Side-chain changes in an antibody designed against lipoate--protein ligase

The target is lipoate--protein ligase from Thermoprotei, or possibly one domain of it: MLRKFVFKAKKGLIRVKVDANGTIHEIQITGDFFIYPEEALPLLEKKLIGTPYEKEEVKRAISSFVRENNVQMPFVTEEDFVRAIMGES

The starting antibody Fv, numbered sequentially along each chain, is: VH: QVQLVQSGAEVKKPGASVKVSCKASGYLTWSDDIHWVRQAPGQGLEWMGYILLAIGDTNYHQNFKDRVTMTRDTSISTAYMELSRLRSDDTAVYYCARGKPDHSPGGALAPWGQGTTVTVSS VL: DIVMSQSPSSLSASVGDRVTITCKSSQSIYSLVNEKYRLAWYQQKPGKSPKLLIYWADTLDSGVPDRFSGSGSGTDFTLTISSLQPEDFATYYCQQYPNGITFGQGTKLEIK

The two are predicted to dock like this:
């Protein structure tokens, strides 16, 4: 089931297209924010494939990805991404 | 421009293991996925799995899950595929290939390595 | 696995001919996120690695001659060579890529 969300963070926008049916089959994350390394976003999208489409599972996946890879996001938070992916605005 | 250069041909006996290397030269991104595909003589293409180079996460085809291990060494831009408990029907050319940057893992594959011939005979 | 069925398995044609090769998927390969079919076509010559021709069903890869085209919808897909050249005699494979990767069994295109 395709879902489209726009989440307005404090200093940016996160746009999500997610096709999930129990688990994430495909996801595209775009918007107006900074993330370092710049290639971290495509890699996060790849890692999220197969994750259960549930808030705690998505949160766990993002948190471990950011910590394990020293990902920097100066103006948005991990929670901003979780809320954007889950459609909570 | 990326090129993938693979290790040389191997001759193995049944029950042994083989480890094929795939060195990337040129410009790679942190998000790159490297796939392994084999082709038995006179046969079609068979996908074995992929590895995400930056983080080492793998996705194996069910037919190989118990015998294949994909690894990488990011310091030398090299991916590895090891196939254990070799059988004569594992005789094939083994290719590595890069997923196109504008696709999710499991995308279209370009470029391909030159292939590594593995012969398994008693 | 999603099964990719190619037809014909082999084909003889002359330089200048229009050639059509088909590929059928056992289930949908449509990307809802990208609004495109996840289908690629490859050319392989004897002793060489496959070469990507087309991805997203109808997008030519960089450097591929425009006599190659892809089309299709649903589960039925076509590779067309509008005017066959001597260098086009090869084996052609289709490939799907939503979850895992599977290839068609190949179509061998031979000179008549």
């Amino acid at each position: 089931m395709l879902r489209k969300f726009v989440f307005k963070a404090k200093k940016g926008l996160i746009r999500v297209k997610v096709d999930a049916n129990g688990t994430i089959h495909e996801i595209q994350i775009t918007g107006d924010f900074f993330i370092y390394p710049e290639e971290a976003l495509p890699l996060l999208e790849k890692k999220l494939i197969g994750t259960p489409y549930e808030k705690e599972e998505v949160k766990r996946a993002i948190s471990s990805f950011v910590r394990e890879n020293n990902v920097q996001m100066p103006f948005v938070t991990e929670e901003d991404f979780v809320r954007a992916i889950m459609g909570e605005s | 421009q990326v090129q993938l250069v693979q290790s040389g041909a191997e001759v193995k006996k049944p029950g042994a293991s083989v480890k094929v290397s795939c060195k990337a030269s040129g410009y790679l991104t942190w998000s790159d996925d490297i796939h392994w595909v084999r082709q038995a003589p006179g046969q079609g293409l068979e996908w074995m799995g992929y590895i995400l180079l930056a983080i080492g996460d793998t996705n194996y085809h069910q037919n190989f899950k118990d015998r294949v291990t994909m690894t990488r060494d990011t310091s030398i831009s090299t991916a590895y595929m090891e196939l254990s408990r070799l059988r004569s029907d594992d005789t094939a050319v083994y290719y590595c290939a890069r997923g196109k940057p504008d696709h999710s893992p499991g995308g279209a594959l370009a470029p391909w390595g030159q292939g590594t011939t593995v012969t398994v005979s008693s | 696995d999603i099964v990719m069925s190619q037809s014909p398995s082999s084909l003889s044609a002359s330089v200048g001919d229009r050639v059509t090769i088909t590929c059928k998927s056992s289930q949908s390969i449509y990307s809802l996120v990208n609004e495109k079919y996840r289908l690629a076509w490859y050319q392989q010559k004897p002793g060489k690695s496959p070469k990507l021709l087309i991805y997203w069903a109808d997008t030519l890869d960089s450097g591929v001659p425009d006599r190659f085209s892809g089309s299709g919808s649903g589960t039925d897909f076509t590779l067309t060579i509008s005017s066959l050249q001597p260098e086009d005699f090869a084996t052609y494979y289709c490939q799907q890529y939503p979850n895992g990767i599977t290839f068609g069994q190949g179509t061998k295109l031979e000179i008549k």

All structures here, and all verdicts on whether a mutation helps, hurts or leaves binding alone, are computed rather than measured.

The first trial makes two mutations in heavy-chain CDR1, S to N at position 31 and D to M at position 33. S31 rests against the target's P42 and L43 and has a backbone hydrogen bond to its K46, while D33 forms a salt bridge with that same lysine. The pair ranks far worse than the start, which remains the working design. No reliable bound structure emerges. Losing the charge partner of K46 is a plausible cost, but the effects of the mutations cannot be separated.

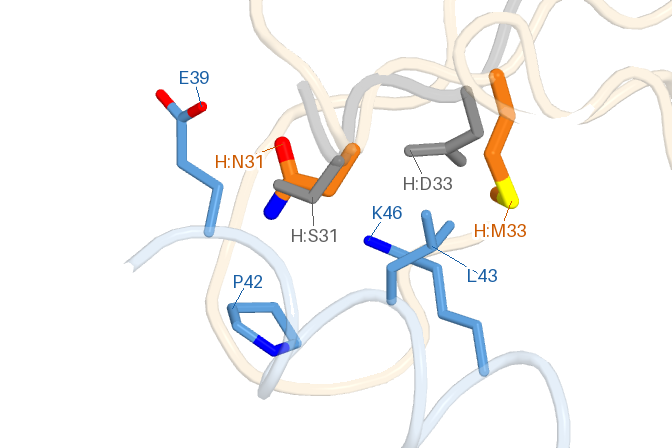
Heavy-chain S to N at position 31 and D to M at position 33, with old side chains gray, new ones orange, and target E39, P42, L43 and K46 blue. Here and below, any dashes link polar atoms that lie close in one sampled model; only those that persist from model to model count as bonds in the text.

Next comes D to P at position 57 in heavy-chain CDR2, where the aspartate pairs with the target's K47. Predicted binding is sharply reduced, and the antibody's placement becomes uncertain. Proline removes the negative charge and restricts the backbone, and either could be responsible.

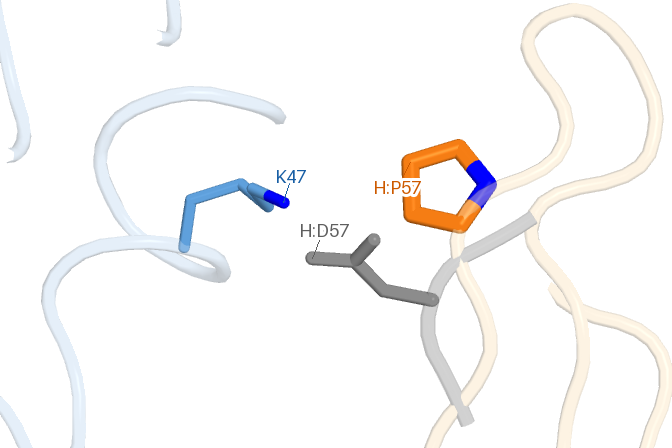
Heavy-chain D to P at position 57, beside target K47.

In heavy-chain CDR3, S to R at position 104 replaces a serine that only grazes the target's K46 and I49. The ranking hardly moves, so the serine stays. The arginine makes a salt bridge with target E45, and heavy-chain I55 gains contact with target K47, but light-chain R38 loses its packing against target E26. The gains and the loss may cancel.

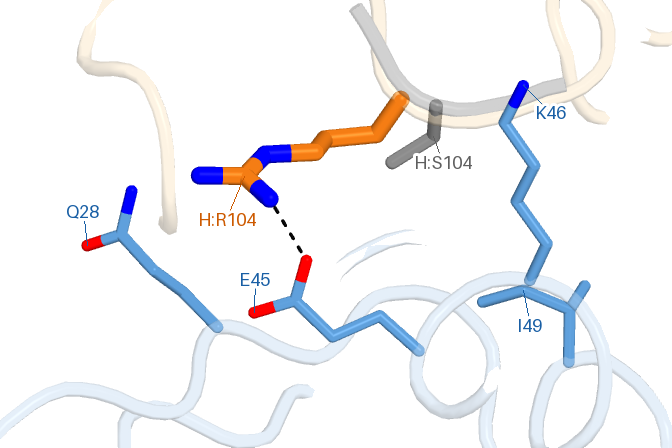
Heavy-chain S to R at position 104, with target E45, K46 and I49.

The fourth trial is S to W at heavy-chain position 31, the serine lying against the target's P42, L43 and K46. This design ranks lower. Its contacts cannot be read with confidence, but tryptophan's double ring probably needs more room than the target's helix leaves here.

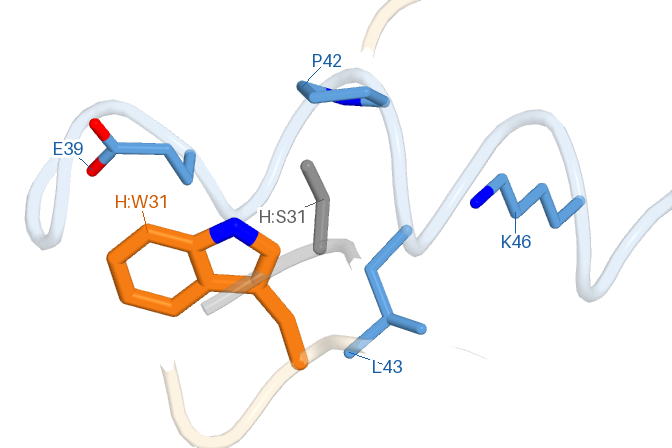
Heavy-chain S to W at position 31, near target P42, L43 and K46.

Heavy-chain CDR2 then receives L to D at position 52, where the leucine leans on the target's L43 and K46. The modelled interface deteriorates, leaving no dependable structure. An acid near a lysine might look attractive, but the leucine likely serves as a nonpolar cover for L43 and the lysine's hydrocarbon stem, a job that aspartate does poorly.

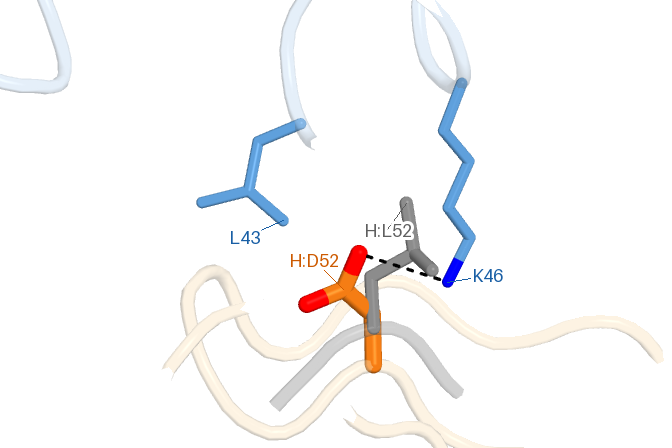
Heavy-chain L to D at position 52, with target L43 and K46.

Over in light-chain CDR1, S to T at position 31 alters a serine that hydrogen bonds to the target's E26. Predicted binding is essentially unchanged, and the mutation is not kept. Threonine trades the hydrogen bond for packing against E26, while heavy-chain H103 picks up contact with target E45. This site appears to tolerate a slightly larger neutral residue.

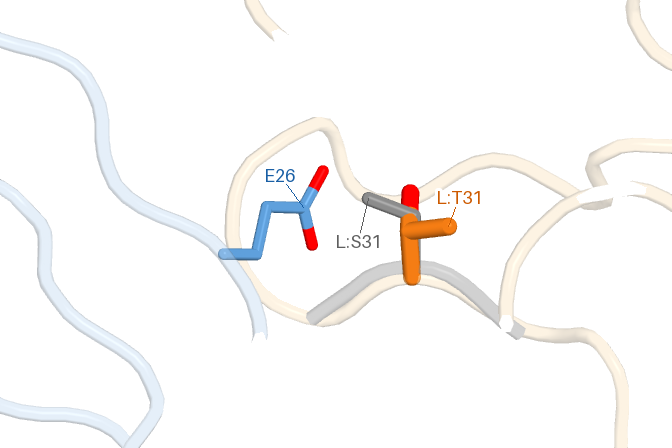
Light-chain S to T at position 31, beside target E26.

The same swap, S to T at position 31, is now made in the heavy chain, where the serine meets the target's P42, L43 and K46. It ranks worse and yields no trustworthy contacts. Threonine adds only a methyl group, which suggests that this spot is too snug even for a branch close to the backbone.

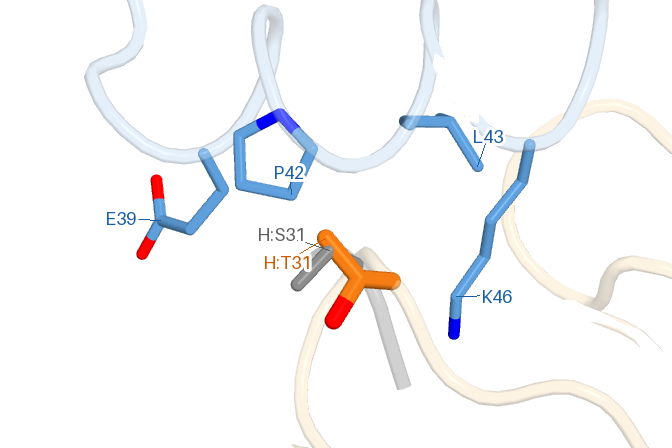
Heavy-chain S to T at position 31, near target P42, L43 and K46.

The eighth trial is D to T at heavy-chain position 33, the salt-bridge partner of the target's K46. Predicted binding is reduced. The bound arrangement is uncertain, but a neutral threonine cannot balance the lysine's charge, so this single mutation points to the value of the acid.

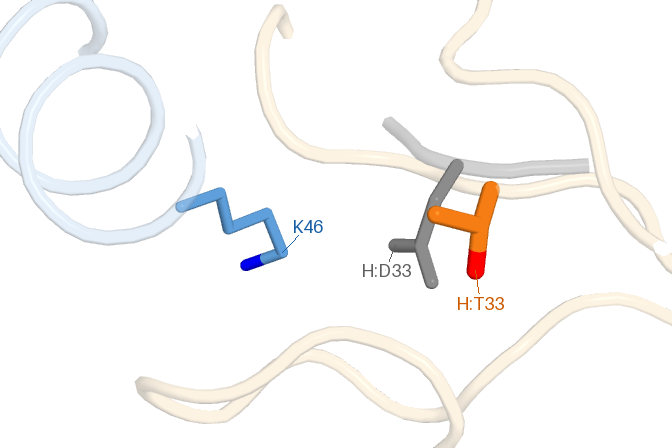
Heavy-chain D to T at position 33, beside target K46.

Nearby, W to F at position 30 changes a heavy-chain CDR1 residue that spreads across the target's P37, E39, A40, L43, F65 and N69. The variant ranks far higher and becomes the working design. Phenylalanine no longer reaches F65 but keeps the other neighbours. The smaller ring may settle more easily into this largely nonpolar patch, although the contacts alone do not explain so large a gain.

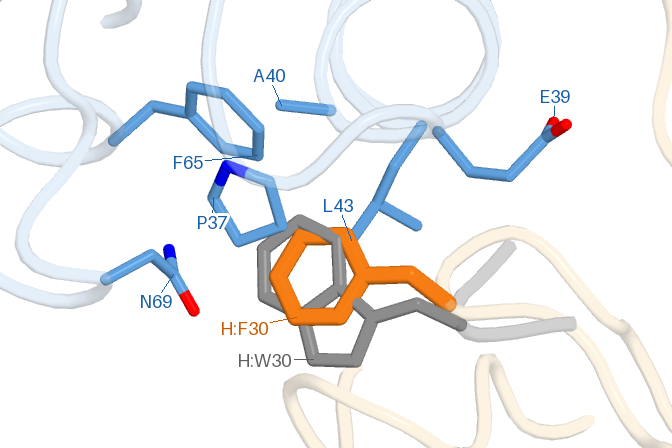
Heavy-chain W to F at position 30, among target P37, E39, A40, L43, F65 and N69.

With heavy-chain F30 in place, S to R at light-chain position 31 replaces the serine hydrogen bonded to the target's E26. The result ranks worse. Despite their opposite charges, the arginine only brushes E26, and the hydrogen bond is gone. It is probably too long to engage a glutamate that is within a serine's reach.

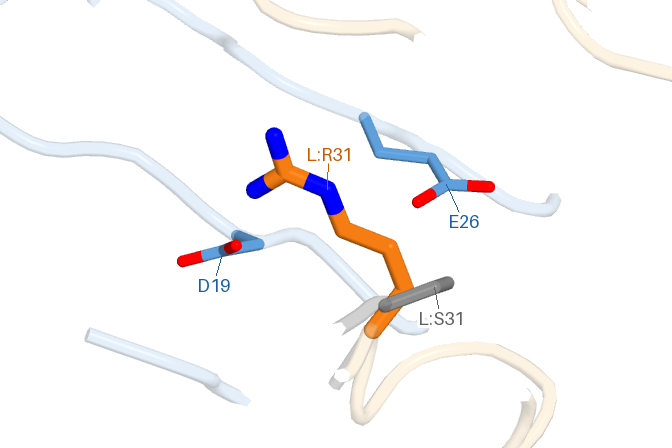
Light-chain S to R at position 31, with target D19 and E26.

Further along light-chain CDR1 comes E to P at position 35, where the glutamate has only marginal contact with the target's K4. The design ranks about level, and the glutamate stays. Proline makes no lasting contact, and light-chain V33 loses its packing against target Q28. Neither lost interaction seems to contribute much.

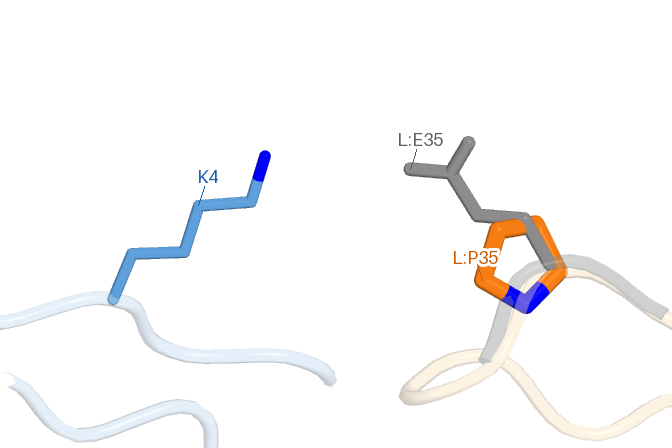
Light-chain E to P at position 35, near target K4.

The twelfth trial is S to K at heavy-chain position 31. In the working design, this serine hydrogen bonds to the target's E39 as well as contacting P42, L43 and K46. The modelled interface deteriorates badly, with no clear binding arrangement. Lysine could in principle pair with E39, but it likely crowds the site and may also be repelled by K46.

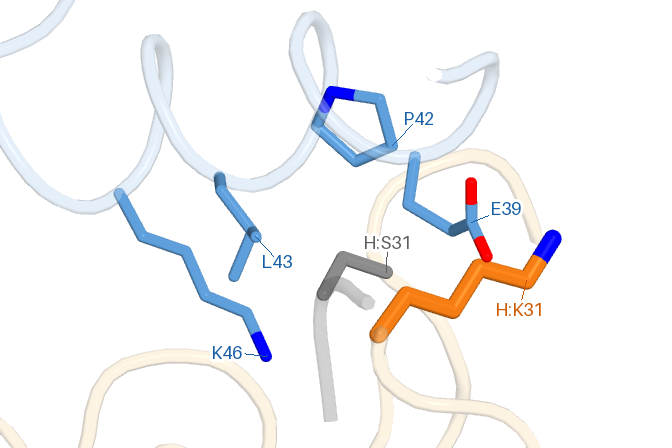
Heavy-chain S to K at position 31, near target E39, P42, L43 and K46.

D to T at heavy-chain position 33 then returns, alongside D to E at position 61 in light-chain CDR2. The first aspartate pairs with the target's K46, while the second has no regular contact with the target. This combination ranks far lower and cannot be placed reliably. The missing salt bridge is the natural suspect, since that mutation hurt on its own earlier, though a light-chain contribution cannot be excluded.

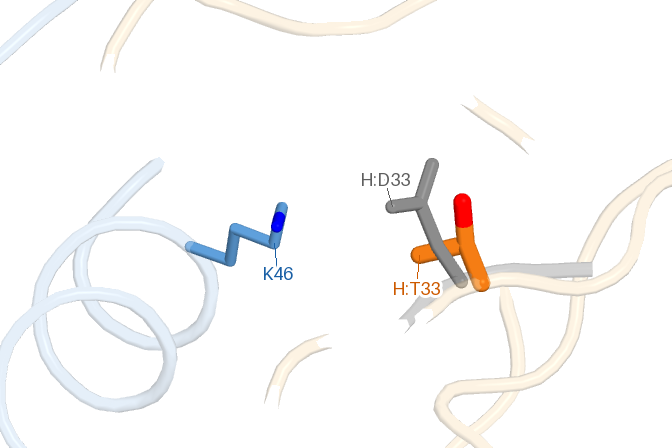
Heavy-chain D to T at position 33, shown with target K46.

Adjacent heavy-chain residues change together next, F to L at position 30 and S to F at position 31. F30 covers the target's P37, E39, A40, L43 and N69, and S31 sits against its E39, P42, L43 and K46. Predicted binding is greatly reduced, and the new contacts are unresolved. Bulk at position 31 fits the earlier signs of crowding, so the trial cannot tell us whether leucine alone would serve at position 30.

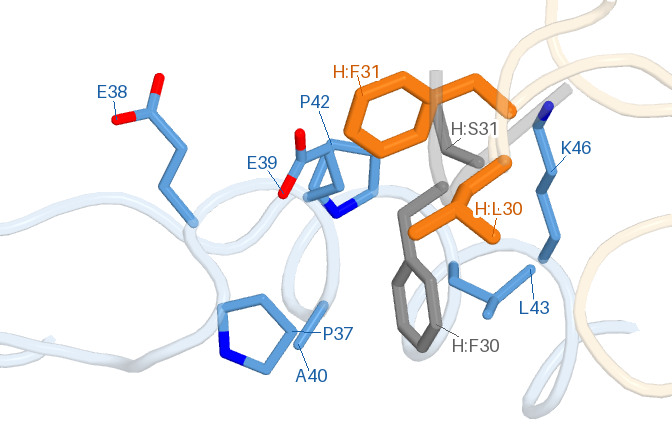
Heavy-chain F to L at position 30 and S to F at position 31, with target P37, E39, P42, L43 and K46.

The fifteenth trial combines A to P at position 54 in heavy-chain CDR2 with S to D at light-chain position 31. The alanine lightly touches the target's L43, and the serine hydrogen bonds to its E26. The design ranks much worse, without a credible bound structure. Aspartate may repel E26, proline may distort its loop, or both.

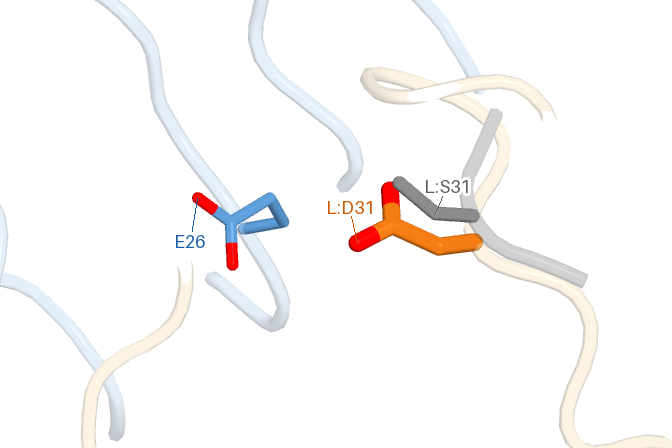
Light-chain S to D at position 31, beside target E26.

Another pair follows, P to D at position 101 in heavy-chain CDR3 and N to Y at position 34 in light-chain CDR1. The proline has no sustained target contact, and the asparagine, which hydrogen bonded to the target's E26 at the start, now only skims E26 and Q28. The modelled interface improves, and both mutations join the working design. Light-chain Y34 lies against target Q28, while heavy-chain D101 just reaches target K46. The broad ring may cover the target's strand better, and the acid may add attraction to the lysine, but neither can be credited separately.

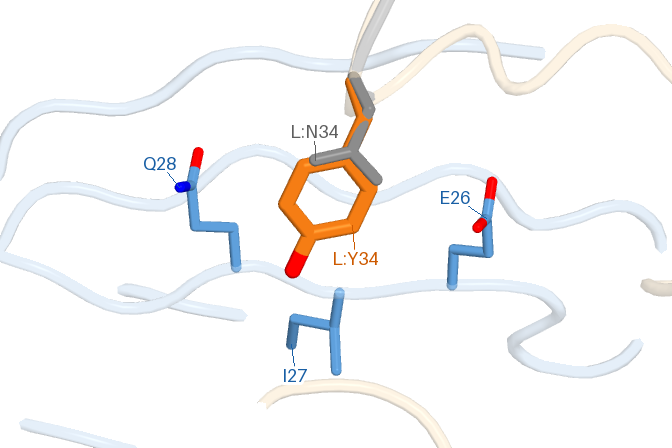
Light-chain N to Y at position 34, with target E26, I27 and Q28.

In light-chain CDR3, P to Y at position 98 replaces a proline that makes no consistent contact with the target. Predicted binding is improved, and the mutation is kept. Y98 rests against the target's H25 and forms a backbone hydrogen bond with it. The longer aromatic residue probably helps by extending the interface to a part of the strand that proline does not reach.

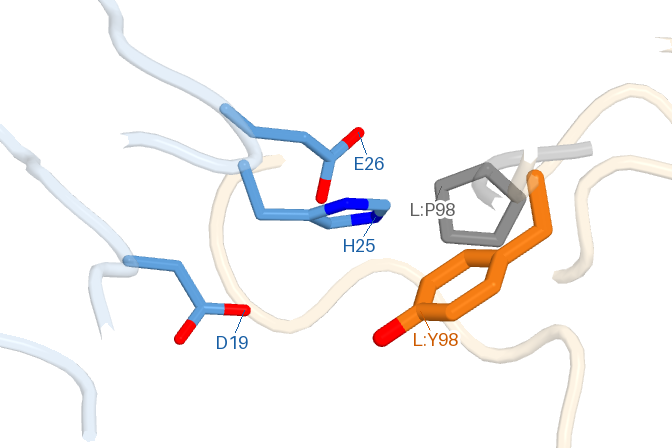
Light-chain P to Y at position 98, with target D19, H25 and E26.

The best design overall carries W to F at position 30 and P to D at position 101 in the heavy chain, with N to Y at position 34 and P to Y at position 98 in the light chain. It ranks far better than the start, and its interface is predicted with confidence.

Its sequence is: VH: QVQLVQSGAEVKKPGASVKVSCKASGYLTFSDDIHWVRQAPGQGLEWMGYILLAIGDTNYHQNFKDRVTMTRDTSISTAYMELSRLRSDDTAVYYCARGKDDHSPGGALAPWGQGTTVTVSS VL: DIVMSQSPSSLSASVGDRVTITCKSSQSIYSLVYEKYRLAWYQQKPGKSPKLLIYWADTLDSGVPDRFSGSGSGTDFTLTISSLQPEDFATYYCQQYYNGITFGQGTKLEIK

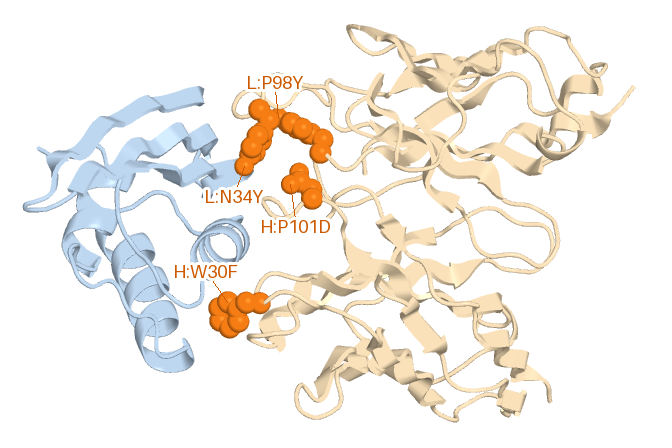
The whole final complex, with the target pale blue, the antibody pale orange, and side chains that differ from the start as orange spheres.

Along the target's helix, the predictions favor nonpolar packing flanked by acids. Heavy-chain F30, L52 and I55 gather around target L43, with phenylalanine much preferred to tryptophan at position 30, while heavy-chain D33 and D57 pair with target K46 and K47. Heavy-chain position 31 does best as a small serine, since every design that replaces it ranks lower.

On the target's strand, the predictions favor a small neutral residue, serine or threonine, at light-chain position 31 facing target E26, which also pairs with light-chain R38. They favor tyrosine at light-chain position 98 against target H25, and support light-chain Y34 and heavy-chain D101 as a pair. The things to avoid are extra bulk at heavy-chain position 31, an acid in place of heavy-chain L52, and the loss of either heavy-chain D33 or D57. An opposite charge nearby is not enough to justify a mutation, because the side chain apparently has to fit the space as well.